How do you get a small protein to hold on to a surface that is only partly greasy? The site here, on the acid stress protein IbaG from Enterobacterales, mixes hydrocarbon side chains with amides, hydroxyls and positive charges. A binder has to cover the oily parts without stranding polar groups away from water.

The target sequence: MENHEIQTVLMNALSLQEAHVSGDGSHFQVIAVGEVFDGMSRVKKQQAVYGPLAEYIADNRIHALSIKAYTPQEWARDRKLNGF

The starting design, a 74-residue helical minibinder: SLSEFERVMRVAIKAPSSPEELDEMLEDWAREYREEYRRRGGREEISVDELVESMRRALGLSDEEVRRLKRRLQ

Predicted complex (target, then binder):
Amino acid sequence: MENHEIQTVLMNALSLQEAHVSGDGSHFQVIAVGEVFDGMSRVKKQQAVYGPLAEYIADNRIHALSIKAYTPQEWARDRKLNGF
Amino acid sequence: SLSEFERVMRVAIKAPSSPEELDEMLEDWAREYREEYRRRGGREEISVDELVESMRRALGLSDEEVRRLKRRLQ
């Protein structure tokens, strides 16, 4: 699966403000920024991101996935730490 | 639901970049699972051992991962 395909799926499913996807076609890293995450625990944010991708993981189109999920407010604080 | 929670967690445990990251993730999940169990009208009766053994079966955890998780929850 390609990085931009993952980005498109997440942007659409969660109405994200931003999504940044890197990876080698098997192991992916995702930064997701969305108002949807407001009030969510870290675990619930992960659940929200993994949900739309579950079938791709079950089909081995995604082998491993690392997630950082932020509200826009959290992202404004932390973006430089992630190189943005 | 619990089955959606487990499905997502089985996927998420493949992602950690270090053993420490995995341990933190498992601890967070265990604590949230206990809280969900309480909210559904359960009492605080699920033991650490019972909880961790349920997670071992659901997620395929190694003996070492189980031992570290139990230590963190105590």

The site runs along a helical stretch of the target, from R42 to I57, and on through a loop into a strand at A64, L65 and S66. None of these binders has been made or tested, so every structure and outcome is computed rather than measured. Each design makes one change to the running best, which at first is the starting design.

Does E24D help or harm binding? The binder's E24 sits in helix 2 and has no steady contact with the target. Neither, really, according to the prediction. The shorter aspartate keeps the negative charge and also finds no partner, so the running best stays as it is.

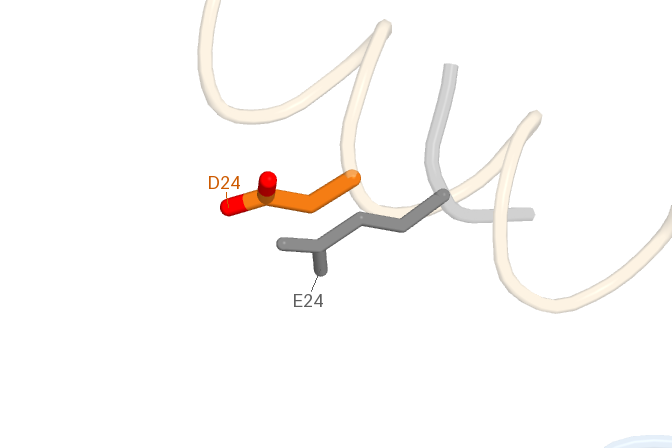
E24D on the binder, with the old side chain gray and the new one orange; target residues, blue in these close-ups, are too far away to appear here. Throughout, dashed lines are the polar contacts of just the one model drawn; a bond that most other predictions lack is treated as absent in the text.

True or false: W29E makes a weaker binder? W29, in helix 2, rests against the target's V43. True, it is predicted to be weaker. The model cannot place this variant with confidence. A broad aromatic ring suits a valine neighbor, and a charged carboxylate is probably a poor cover for that surface.

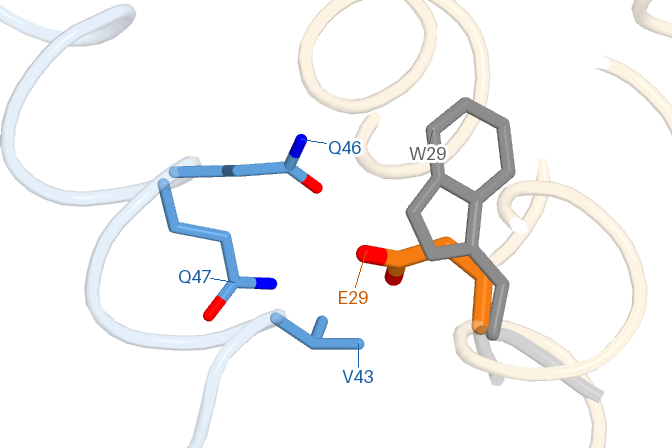
W29E laid onto the earlier pose, near the target's V43, Q46 and Q47.

Does E32V leave affinity intact? E32, further along helix 2, hydrogen bonds to the target's S41 and leans on V43. No, predicted affinity drops, and no reliable binding arrangement emerges. Valine could offer V43 some hydrocarbon, but it likely falls short because it has neither glutamate's reach nor its hydrogen-bonding tip.

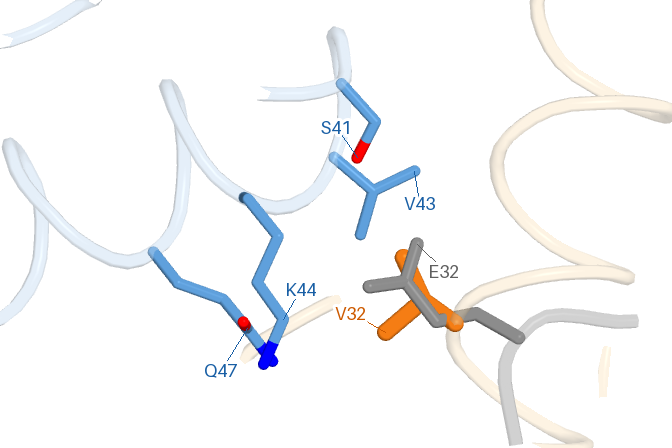
E32V with the target's S41, V43, K44 and Q47.

Is D28P a help or a harm? D28, also in helix 2, forms a salt bridge with the target's R42. A harm, the model says, and the docking becomes uncertain. Proline removes the negative charge and lacks the backbone NH that a helix needs. Either could be responsible, and this design cannot separate them.

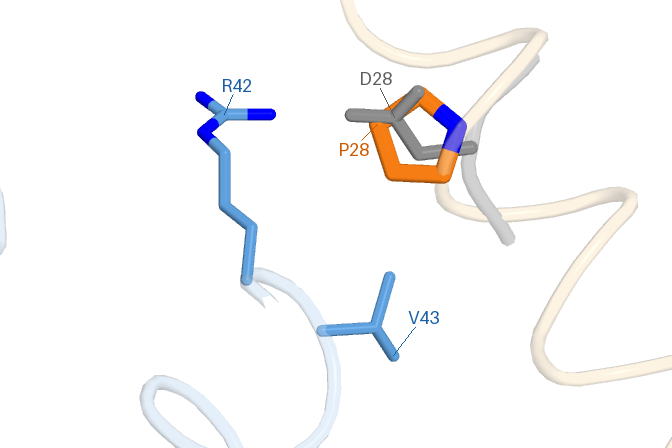
D28P laid onto the earlier pose, beside the target's R42 and V43.

Is it true that F5P weakens binding? F5, early in helix 1, lies against the target's V43 and Q47. It is: computed binding is weaker, with no trustworthy placement on the target. Proline's small ring probably cannot cover what the phenyl ring did, and it may disturb the helix too.

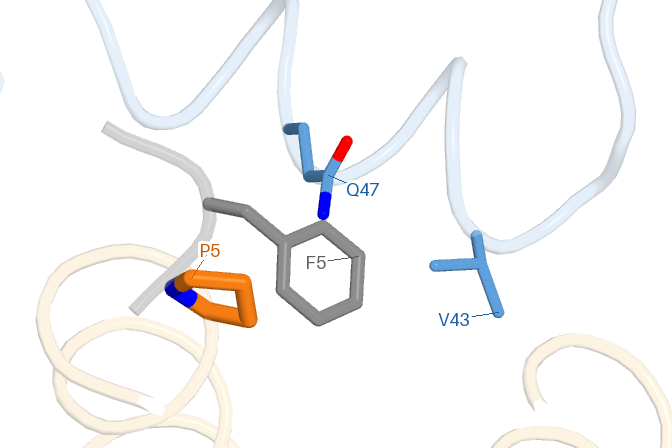
F5P with the target's V43 and Q47.

Does affinity survive V11K? V11, in helix 1, touches the target's I57. No, it is expected to fall, and the model is unsure where the binder sits. A compact valine against isoleucine is an easy hydrophobic match, whereas lysine likely brings too much length and an unwelcome charge.

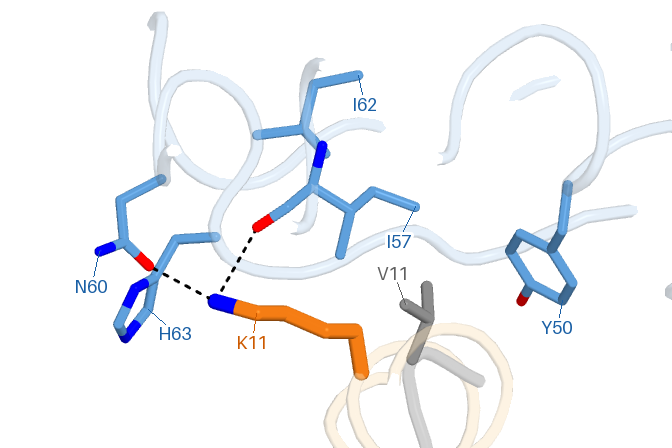
V11K among the target's Y50, I57, N60, I62 and H63.

What does S17P do for binding, help or harm? S17 lies in the loop after helix 1, with no lasting hold on the target. It helps, and the predicted gain is large. P17 settles against the target's S66, while the binder's nearby A15 picks up I57, I62 and H63. Proline restricts the backbone, so a plausible reading is that it holds the loop in a shape that fits this end of the site. S17P joins the running best.

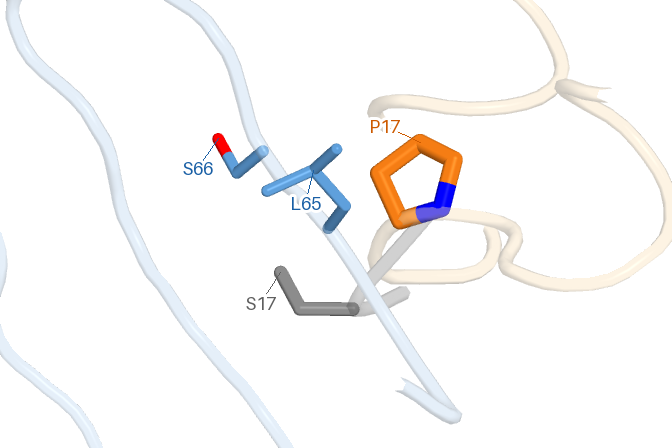
S17P near the target's L65 and S66, with the old binder laid onto the new pose.

True or false: A15E weakens the binder? In the running best, A15 nestles among the target's I57, I62, H63 and A64, and its backbone hydrogen bonds to the backbone of L65. True, and by a wide margin in the prediction. No convincing complex is found. A methyl group fits this close, largely nonpolar spot, where glutamate would probably be both crowded and deprived of water.

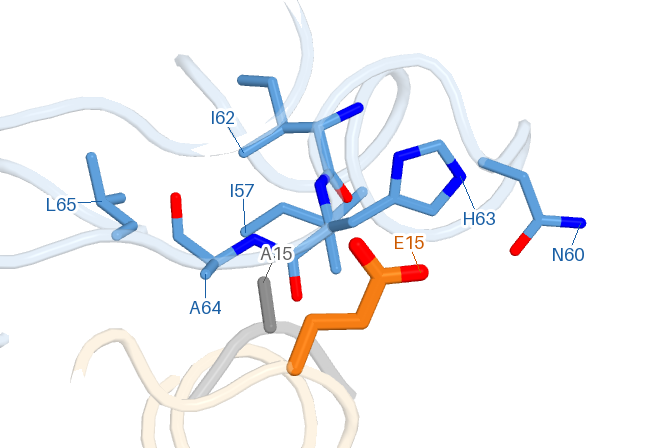
A15E laid onto the earlier pose, with the target's I57, N60, I62, H63, A64 and L65.

Is affinity preserved with V11T? The binder's V11 now touches the target's A54 as well as I57. Yes, modelled affinity is about the same. Threonine has nearly valine's shape and keeps the same partners. Set beside the lysine result, this suggests the position accepts some polarity if the side chain stays compact and uncharged. The running best keeps valine.

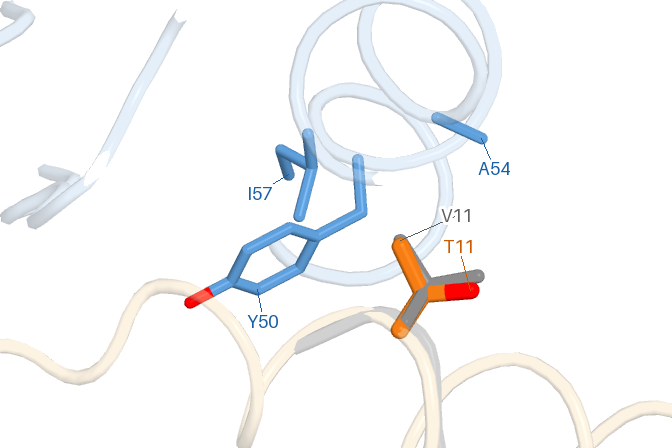
V11T with the target's Y50, A54 and I57.

Does P16V strengthen or weaken binding? P16, in the binder's loop, makes a backbone hydrogen bond with the target's L65. Neither, as far as the model can tell. V16 only grazes the target's Y50 and L65, and the binder's A15 loses I62 and H63. In helix 1, V8 trades the target's Q47 for G51, and M9 gains Q47 and Y50. The gains may offset the losses, and proline stays.

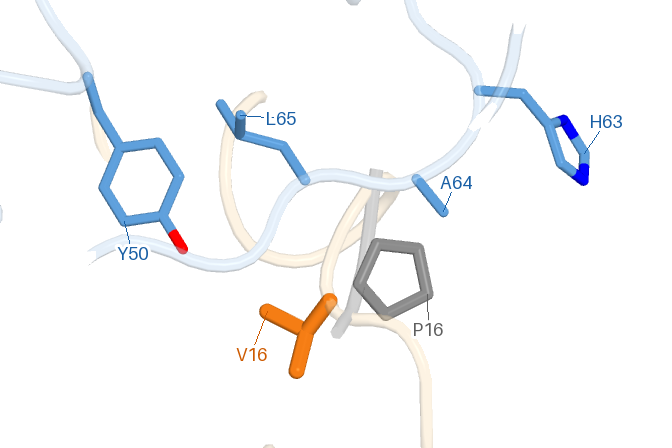
P16V with the target's Y50, H63, A64 and L65.

Would it be true to say that F5S weakens binding? F5 still lies on the target's V43 and Q47. Yes, predicted binding is far weaker, and the binder has no dependable position. Serine is small and polar, so it presumably leaves bare the surface that the ring covered.

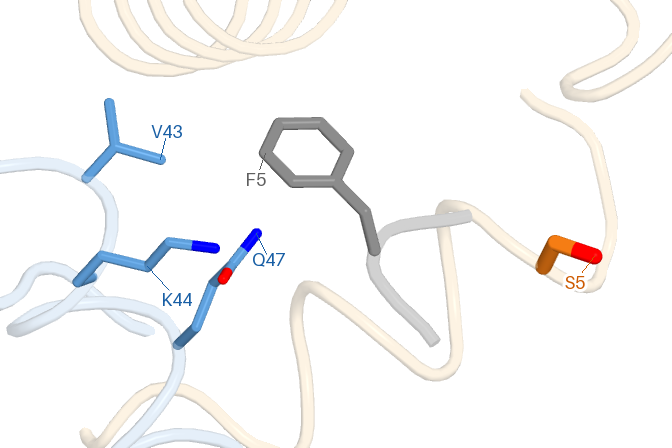
F5S laid onto the earlier pose, near the target's V43, K44 and Q47.

Does F5K leave affinity intact? It replaces the same ring over the target's V43 and Q47. No, computed affinity drops sharply. The binder shifts, K5 ends up near the target's positively charged K44, and the binder's A15 loses I62, H63 and its backbone bond to L65. Repulsion may contribute, but proline and serine also fare poorly here, so the common cause is probably the missing aromatic ring.

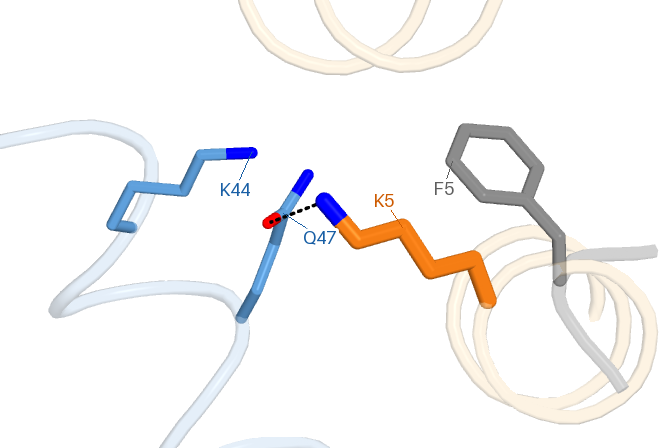
F5K near the target's K44 and Q47, with the old binder laid onto the new pose.

Does V8Y help or hurt? V8, a turn along helix 1 from F5, rests on the target's Q47. It helps, with a clear predicted improvement. Y8 stays on Q47, while the binder's F5 lets go of that residue and its V11 gains the target's Y50. Tyrosine offers a broad, flat face with a polar edge, which may suit a glutamine better than valine does. V8Y is carried forward alongside S17P.

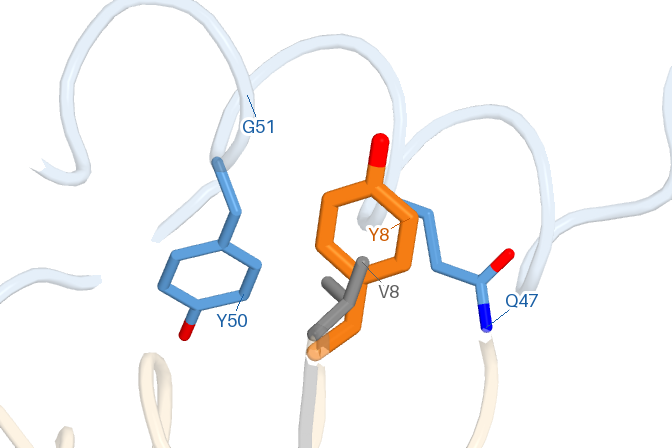
V8Y with the target's Q47, Y50 and G51.

True or false: Y37R costs binding strength? The binder's Y37, in helix 2, makes no regular contact with the target. False, predicted binding barely shifts. Arginine stays clear of the target too, which likely explains why such different chemistry matters so little. The change is not kept.

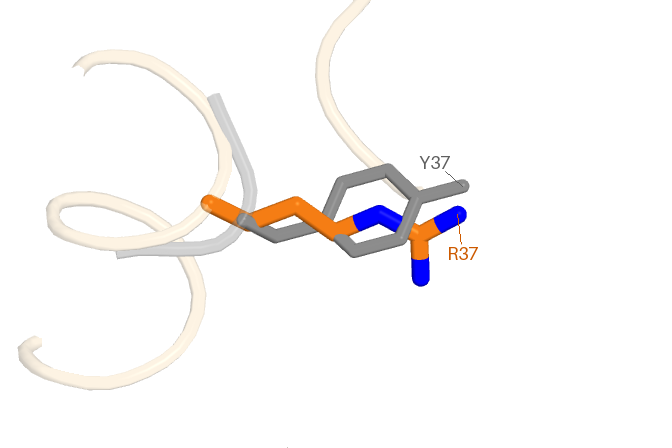
Y37R on the binder, with no target residue close enough to draw.

Does affinity hold up under E45A? E45 is in a binder loop and has no steady partner on the target. No, the model expects it to drop. Alanine has no partner either, yet the binder's W29 loses contact with the target's Q47 and Y50. The effect may travel through the binder's own fold, but the contacts do not show how.

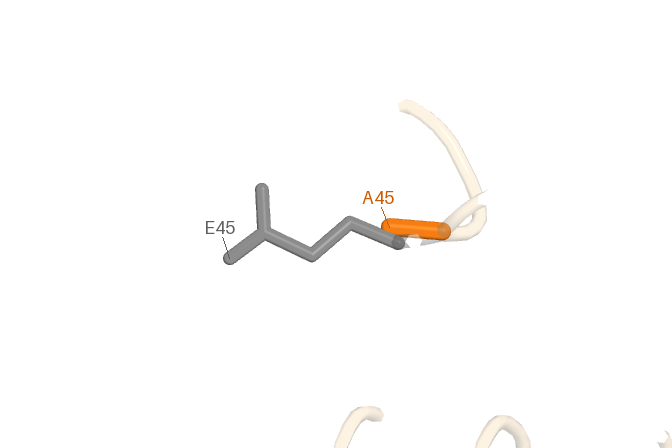
E45A on the binder, with no target residue near enough to appear.

Is P16A good or bad for binding? P16 still makes its backbone hydrogen bond to the target's L65. Bad, and the predicted loss is large. A16 merely brushes the target's A64. The binder's K14 gains the target's A58 and a hydrogen bond to N60, but F5 loses V43, and A15 loses I62 and H63. Valine was tolerated here, before V8Y, so proline is not the only option. Perhaps proline and branched valine both restrain the loop more than alanine can.

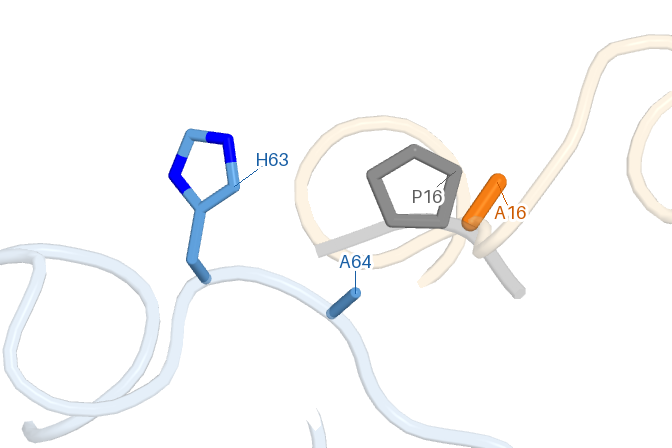
P16A with the target's H63 and A64.

Is it true that A15E weakens binding now that Y8 is in place? A15 still sits among the target's I57, I62, H63 and A64, with its backbone bonded to L65. True, the prediction is again far weaker, with no well-defined complex. The tyrosine in helix 1 apparently cannot make up for a larger, charged side chain in this tight space.

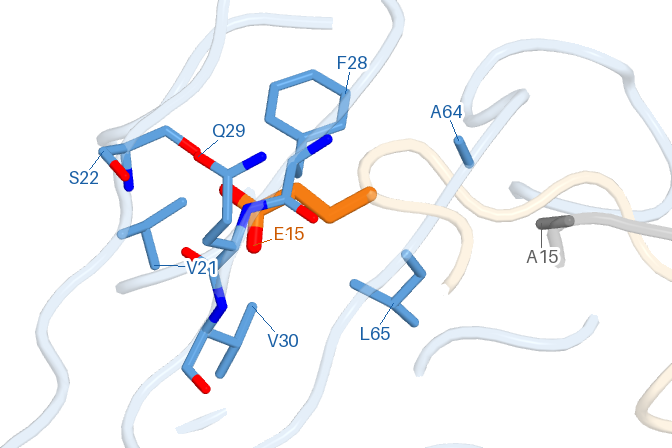
A15E in the Y8 design, laid onto the earlier pose, with target residues including F28, V30, A64 and L65.

Does E65Q leave affinity intact? The binder's E65, in helix 4, has no steady contact with the target. Yes, predicted affinity is essentially unchanged. Glutamine makes no contact either, so this charge seems to matter little, and the running best is unaltered.

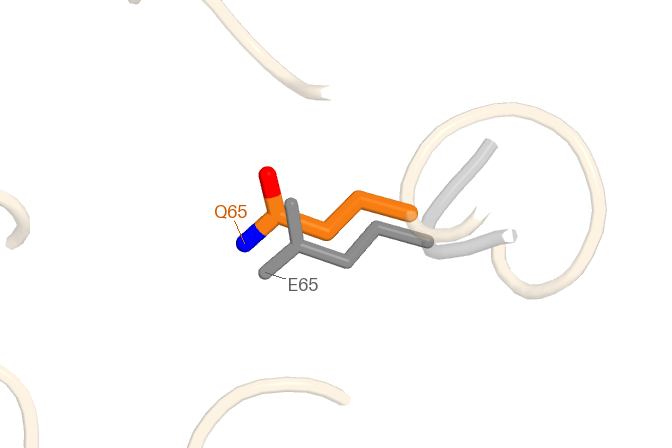
E65Q on the binder, with no target residue within drawing range.

The best design overall is therefore V8Y/S17P. It is predicted to bind far better than the starting design, and its interface is modelled with confidence.

Its sequence: SLSEFERYMRVAIKAPPSPEELDEMLEDWAREYREEYRRRGGREEISVDELVESMRRALGLSDEEVRRLKRRLQ

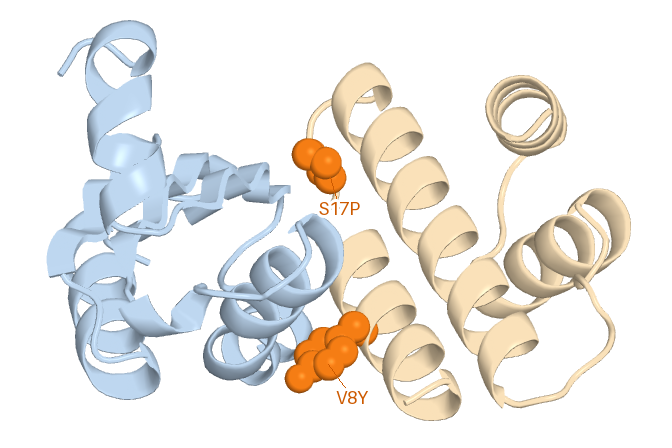
The final complex, with the target pale blue, the binder pale orange and the changed side chains, Y8 and P17, as orange spheres.

So what does IbaG want from a binder? Along the target's helix, the predictions favor aromatic cover: the binder's F5 on V43, Y8 on Q47, and W29 across V43, Q47 and Y50, with a hydrogen bond to Q46. Binder position 11 does well with a compact, uncharged valine or threonine near the target's A54. The binder's A12 and M25 also touch Y50, though neither was varied.

At the polar edge, the predictions favor acidic side chains. The binder's D28 pairs with the target's R42, and E32 with S41 and K44. At the strand, they favor a tiny side chain at binder position 15 and a restrained loop, with the backbones of A15 and P16 bonded to the target's L65 and P17 against S66.

The changes to avoid, on these predictions, are charges at binder positions 5, 11, 15 and 29, loss of the ring at 5, proline at 28, valine at 32 and alanine at 16. Positions away from the target are mostly forgiving, but E45A shows that even a residue with no steady contact can affect computed binding.